Target, an archaeal Roadblock/LAMTOR2 domain-containing protein: MSKKGIFEEMRKILVKLEETTPDVFASAIIRKDGLIVASAVPEEVNKRVFAAMAASALGASSRALKELKQGNLKRLLVEGEGGQMVLMEAGQLVLTTLIRKDANLGLVFMNLEKVVDELKKYA

Starting design, a 69-residue minibinder: HLSRRERNKQAAIRALKGNIEHLKTLQRATAKQSEEDDGEDQEQDREVLRLLGQQEAAAKKALRAVQAL

Folding the sequences together gives this model.
């Protein structure tokens, strides 16, 4: 399977995630260096900025956990007044999502974990 | 053998240096991608580089402050 075909399969995974998890309104699969592998974001979302800022936050947070002896990062949740951003590692890939303000985070995390498990086939 | 204060200072220095190197990695990846990008994608890349540069400058300023303690 070509790289282009794999990226398209990942995009379909993101579209399915957003269809089955309405509180997730933007998603991307990125490399830890901040480059996008696949995305399903609304046009008003600057996807390159979204991915780069997510990668930056992940690196800083992972380093903080290590220095504080709290182990490897499992997930990163950033809560703002207008919504949330959640990052989860899948090997060398990172699932990155924007989530609506009043989301049921437990249900969202369950669905994100399913996507992470599926992504491990490609990582 | 270092005191607790000294160990905490060195941990902060390590974390800041690691963050700076990570920010440089993100900028290099974006700059390389920008060589193949056009139009709106290049505009997004320029904004990414600007924001990451601001973060790097802030981290370097913080590192200098910790090192001076």
């Amino acid at each position: 399977m070509s790289k282009k075909g794999i990226f398209e399969e990942m995009r379909k995974i993101l579209v399915k995630l957003e269809e089955t998890t309405p509180d997730v309104f933007a998603s991307a699969i990125i490399r830890k260096d901040g480059l996008i592998v696949a995305s399903a974001v609304p046009e008003e979302v600057n996807k390159r900025v979204f991915a780069a800022m997510a990668a930056s936050a992940l690196g800083a947070s992972s380093r903080a956990l290590k220095e504080l002896k709290q182990g490897n990062l499992k997930r990163l949740l950033v809560e703002g007044e207008g919504g949330q951003m959640v990052l989860m590692e899948a090997g060398q890939l990172v699932l990155t999502t924007l989530i609506r303000k009043d989301a049921n985070l437990g249900l969202v995390f369950m669905n994100l974990e399913k996507v992470v498990d599926e992504l491990k086939k490609y990582a | 053998h270092l005191s607790r204060r000294e160990r905490n200072k060195q941990a902060a220095i390590r974390a800041l240096k690691g963050n700076i190197e990570h920010l440089k990695t993100l900028q290099r990846a974006t700059a390389k991608q920008s060589e193949e990008d056009d139009g709106e994608d290049q505009e997004q890349d320029r904004e990414v580089l600007r924001l990451l540069g601001q973060q790097e400058a802030a981290a370097k300023k913080a590192l200098r402050a910790v090192q001076a303690l």

The site on the target comprised a helical surface from Lys47 to Glu67, the loop from Lys32 to Leu35, and Asn46. Helix 1 of the binder ran from the target's Glu67 and Arg63, past Ala55 and Ser56, to Asp33 and Leu35. Helix 2 and the loop before it surrounded target Arg48 and covered Val49, Ala52 and Met53. All structures and binding effects described here were computed, not measured.

The first candidate, D45P in the binder, was predicted to bind far more poorly than the starting design. Asp45, in helix 2, had formed a salt bridge with target Arg48, and the variant could not be placed reliably on the target. Proline removes both the charge and a backbone hydrogen-bond donor, so it may have cost the salt bridge and distorted the helix.

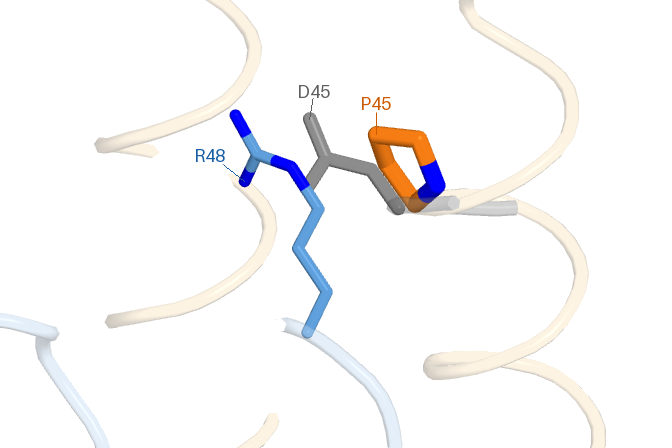
D45P beside target Arg48, with the old side chain in gray, the new one in orange and target residues in blue. In every panel, a dashed line is a polar contact in that particular model; only those that persist from model to model count as bonds in the text.

Predicted affinity fell sharply following A29H. Ala29, in helix 1, had rested against target Asp33 and Leu35, whereas histidine gave no dependable model of the complex. The ring was probably too bulky for a spot so close to the target loop.

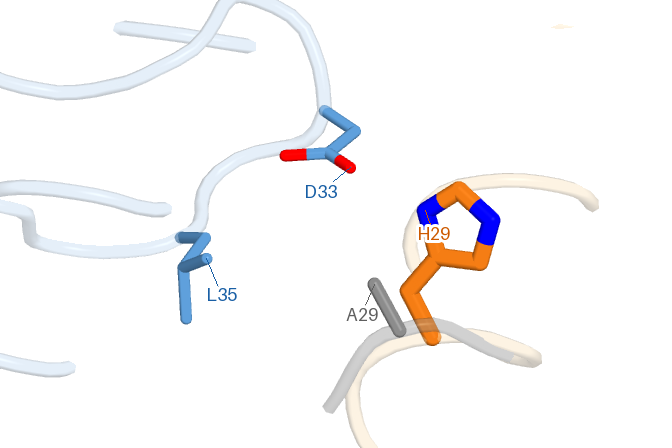
A29H with target Asp33 and Leu35.

The A29R variant was expected to bind much less avidly than the starting design. Arginine might in principle have paired with target Asp33, but alanine's contacts with Asp33 and Leu35 gave way to an uncertain binding mode. This suggested that room mattered more here than complementary charge.

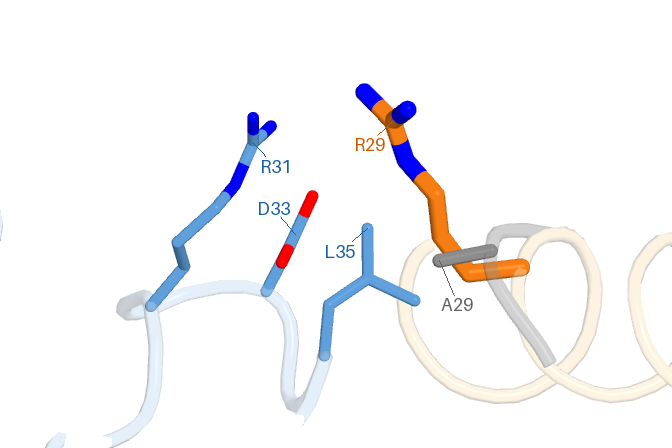
A29R with target Arg31, Asp33 and Leu35.

For N19T, the computed verdict was detrimental. Asn19, in helix 1, had lain against target Ala60 and hydrogen-bonded to Arg63. Threonine kept the hydrogen bond but lost the Ala60 contact, so the shorter, branched side chain apparently did only part of the job.

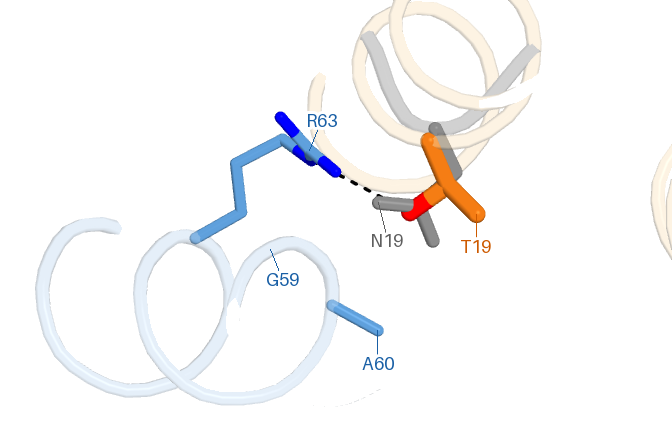
N19T with target Gly59, Ala60 and Arg63.

L26W and T30M together gave a much poorer predicted binder. In helix 1, Leu26 had nestled among target Asp33, Ala55 and Ser56, while Thr30 only grazed Leu35. With both enlarged, no trustworthy arrangement of the complex emerged. Crowding was a plausible cause, although neither substitution could be blamed individually.

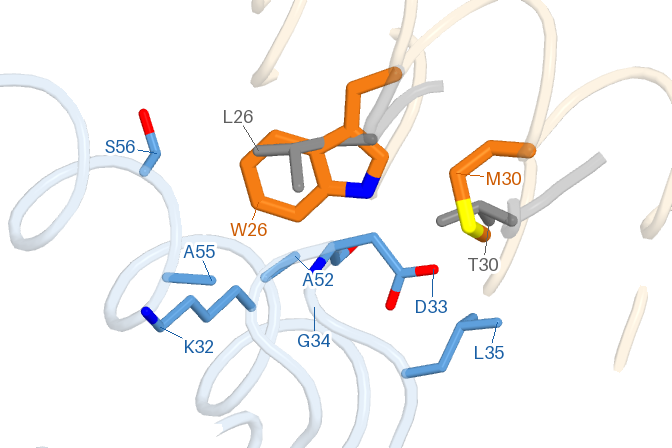
L26W and T30M with target residues including Asp33, Leu35, Ala55 and Ser56.

With A29D, modelled affinity dropped steeply. The alanine that had fitted against target Asp33 and Leu35 became a carboxylate, and the binder's placement was again unreliable. Repulsion from Asp33 may have contributed, but histidine, arginine and aspartate had all fared badly here, which pointed to their greater size or polarity as the shared problem.

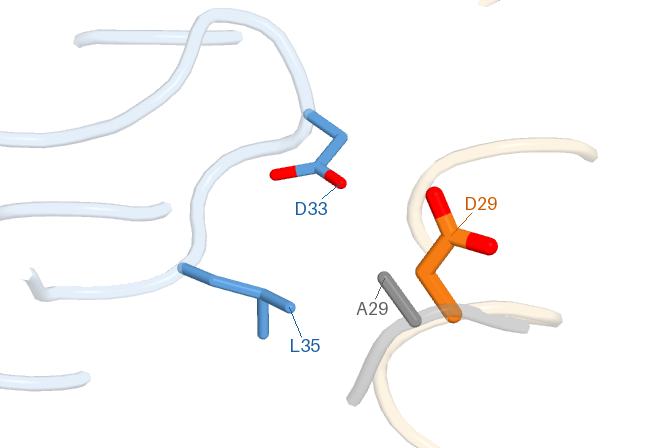
A29D with target Asp33 and Leu35.

The A15F variant was predicted to bind more avidly than the starting design and became the current lead. Ala15, in helix 1, had scarcely reached target Arg63 and Glu67. Phenylalanine lay against Arg63 and Ala64, probably burying nonpolar surface that alanine had left open, since an aromatic ring suits both a methyl group and the long stem of arginine. Binder His22 also moved its hydrogen bond from the target backbone at Ala55 to that at Lys32.

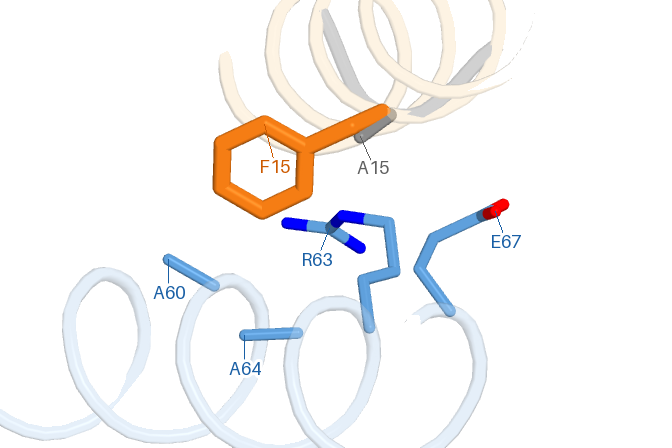
A15F with target Ala60, Arg63, Ala64 and Glu67.

Adding G18Q to the current lead was computed to be detrimental. Gly18, in helix 1, had only brushed target Arg63, and glutamine made fuller contact with it. The contacts did not explain the loss, but they showed that touching more of the target was not necessarily a gain.

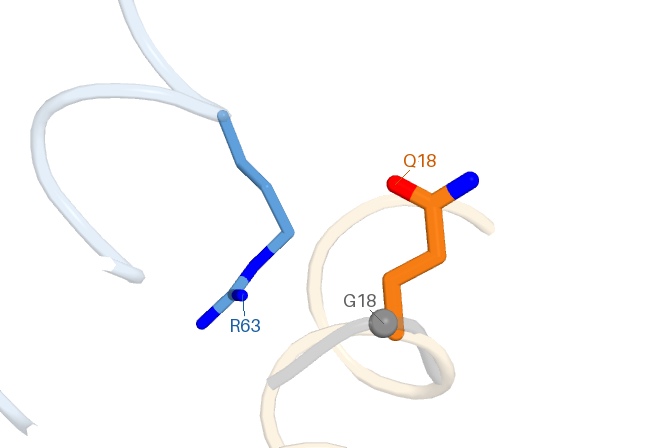
G18Q beside target Arg63.

D37H gave a far weaker predicted binder than the current lead. Asp37, in the loop between the binder's helices, had formed a salt bridge with target Arg48, which histidine hardly contacted. Losing the negative charge was the likely cause, even with binder Asp41 and Asp45 still present.

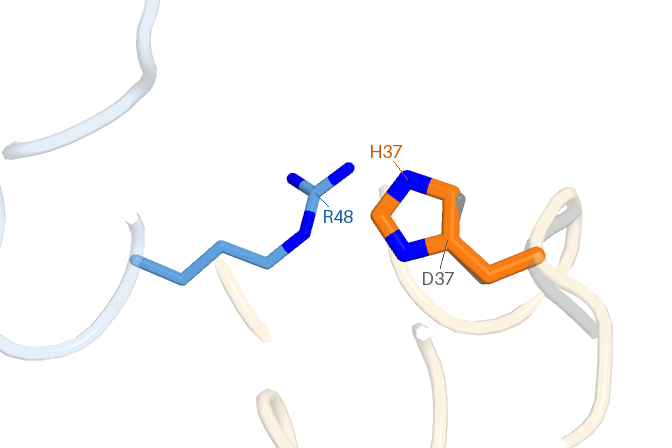
D37H beside target Arg48.

Following Q44D and D45F together, predicted affinity decreased greatly. In helix 2, Gln44 had leaned on target Asn46 and Arg48; aspartate hydrogen-bonded to Asn46 and still touched Arg48. Phenylalanine at 45 contacted Arg48 but could not keep the salt bridge. Elsewhere, binder Phe15 gained target Ala60 and binder Leu51 lost Met53. The new acid evidently did not make up for the one removed, though the two effects could not be separated.

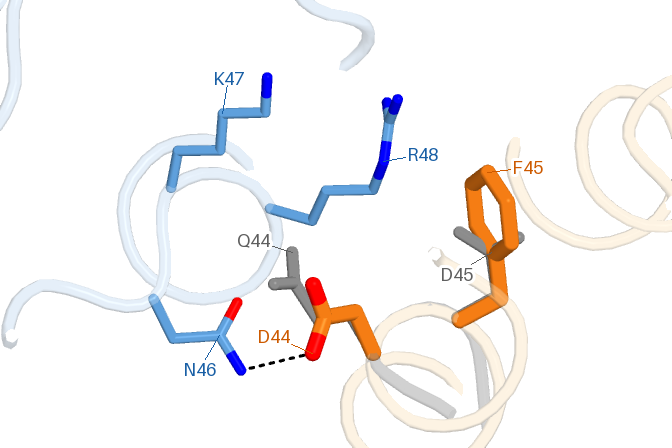
Q44D and D45F with target Asn46, Lys47 and Arg48.

The Q33R variant was expected to bind less avidly than the current lead. In that lead, Gln33 of helix 1 touched target Leu35 and hydrogen-bonded to Arg48. Arginine contacted both but lost the hydrogen bond and brought a positive charge close to Arg48, which probably repelled it.

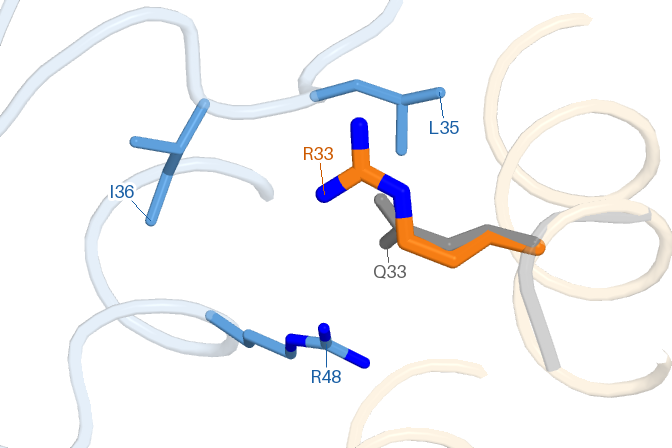
Q33R with target Leu35, Ile36 and Arg48.

The pair L23R and L51F was computed to be strongly detrimental. Leu23, in helix 1, had just reached target Ser56, and arginine made no lasting contact. Leu51, in helix 2, had covered target Val49 and Met53, whereas phenylalanine met Ala52, Met53 and Ser56. Three other contacts vanished: binder Glu47 with Val49, Leu52 with Met53, and the hydrogen bond from Gln55 to Ser56. Helix 2 appeared to have been unseated, whether by the larger ring, the loss of Leu23 or both.

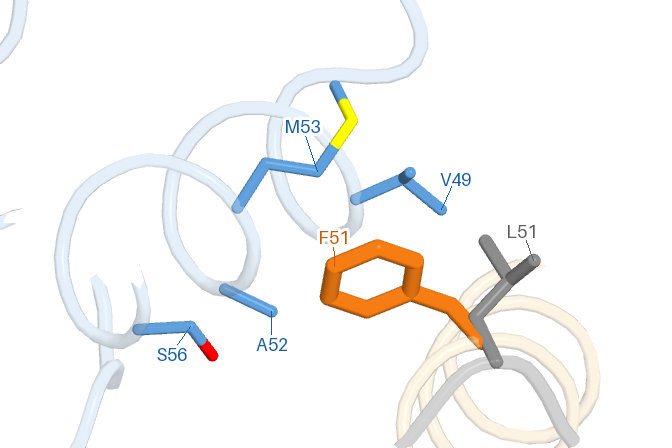
L51F with target Val49, Ala52, Met53 and Ser56.

E21A with L26M gave a better predicted binder, which became the current lead and retained A15F. Both positions lay in helix 1, and neither glutamate nor alanine at 21 contacted the target consistently. Met26 kept leucine's contacts with target Asp33, Ala55 and Ser56 and added Ala52. Binder Phe15 also gained Ala60, while binder Leu52 lost Met53. Flexible methionine may have fitted the site better and alanine may have steadied the helix, but neither substitution was tested alone.

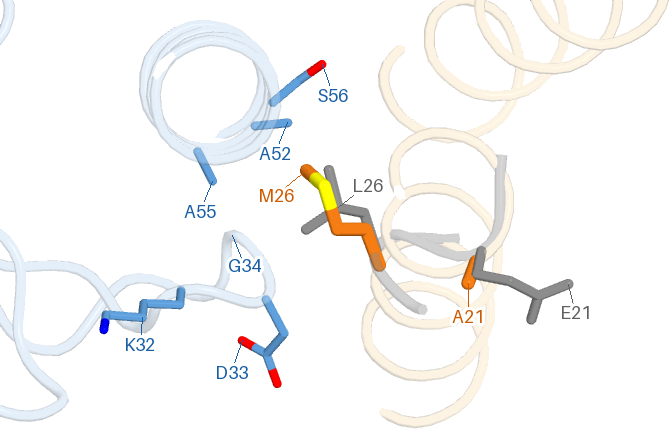
L26M and E21A with target residues including Asp33, Ala52, Ala55 and Ser56.

Relative to this lead, modelled affinity decreased with D45M. Methionine lay against target Arg48 in place of aspartate's salt bridge. Three further links to Arg48 went too: the hydrogen bond from binder Gln33, the salt bridge from Asp37, and the hydrogen bond from Gln44 to its backbone. Asp45 therefore seemed to hold the arginine in position for its other partners, consistent with the losses in the proline and phenylalanine candidates.

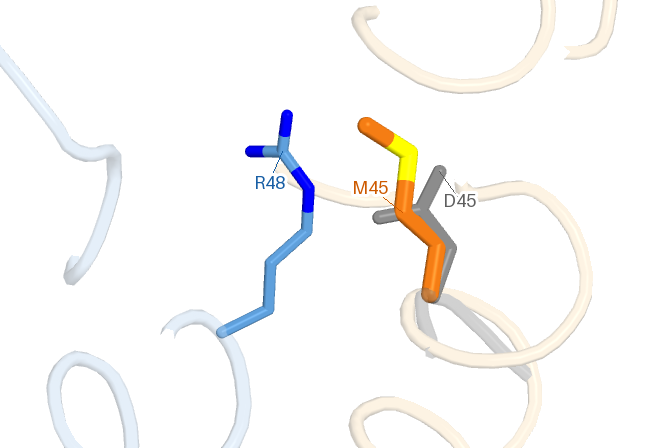
D45M beside target Arg48.

The M26E variant was predicted to bind far less avidly than the current lead. Glutamate still touched target Asp33, Ala55 and Ser56 and hydrogen-bonded to the Ser56 backbone, but it lost Ala52. Binder His22 gained a hydrogen bond to the Ala55 backbone, while Gln44 lost its bond to the Arg48 backbone. Partly burying a carboxylate beside Asp33 probably cost more than the new hydrogen bonds returned.

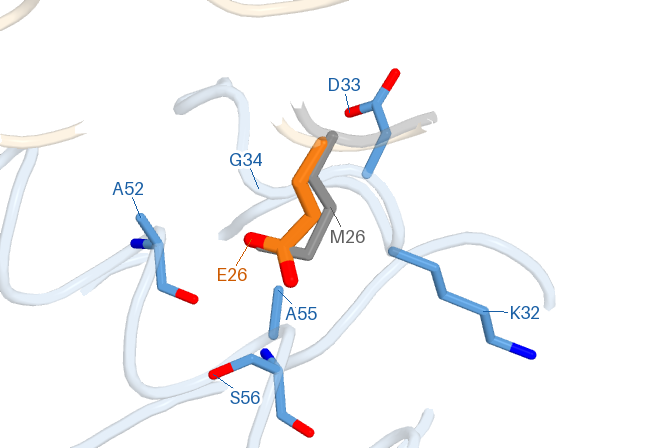
M26E with target residues including Asp33, Ala52, Ala55 and Ser56.

D37E was computed to be about neutral and was not carried forward. The longer acid preserved the loop's salt bridge with target Arg48. Binder Asp45 added contact with Arg48 and Glu47 gained a hydrogen bond to Asn46, while Gln33 and Gln44 lost their hydrogen bonds to Arg48. Set beside D37H, this suggested that charge mattered more than length at this position.

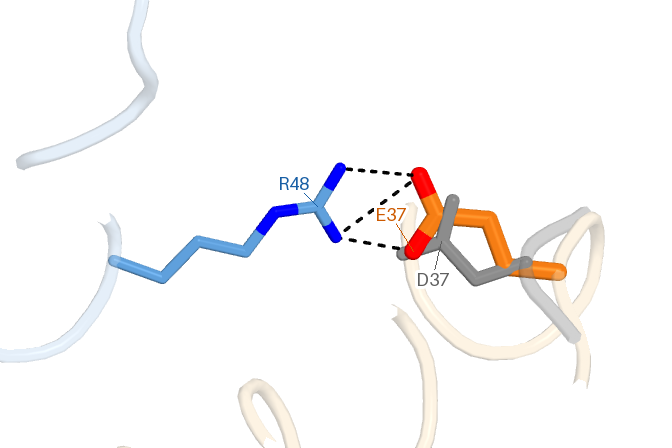
D37E beside target Arg48.

The best design overall carried A15F, E21A and L26M. It was predicted to bind far better than the starting design, and its interface was modelled with confidence.

Final design: HLSRRERNKQAAIRFLKGNIAHLKTMQRATAKQSEEDDGEDQEQDREVLRLLGQQEAAAKKALRAVQAL

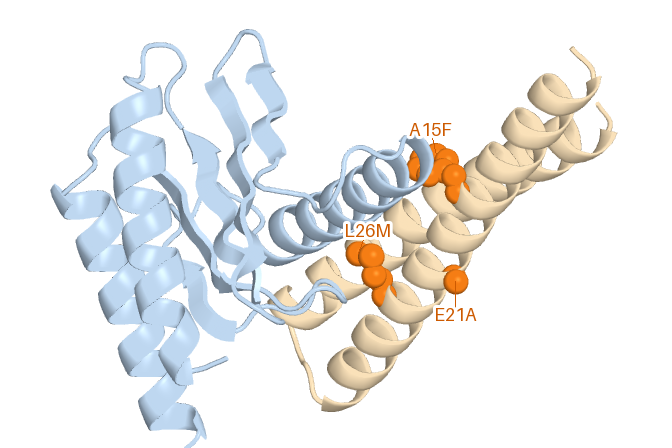
The final complex, with the target in pale blue, the binder in pale orange and side chains that differ from the start as orange spheres.

The predictions favored a binder that surrounded target Arg48 with acids: Asp or Glu at 37, Asp41 and Asp45, supported by the neutral amides of Gln33 and Gln44. Along helix 1, they favored an aromatic ring at 15 over target Ala60, Arg63 and Ala64, asparagine at 19 bonding to Arg63, a flexible nonpolar residue at 26 against Ala52, Ala55 and Ser56, and a small alanine at 29 against Asp33 and Leu35. Binder Val48 and Leu51 covered target Val49, while Arg14 paired with Glu67, His22 bonded to the Lys32 backbone and Gln55 to Ser56, although none of these binder residues was varied alone. The predictions disfavored removing the acid at 37 or 45, placing a positive charge at 33 or a negative one at 26, and putting larger polar side chains at 18 or 29.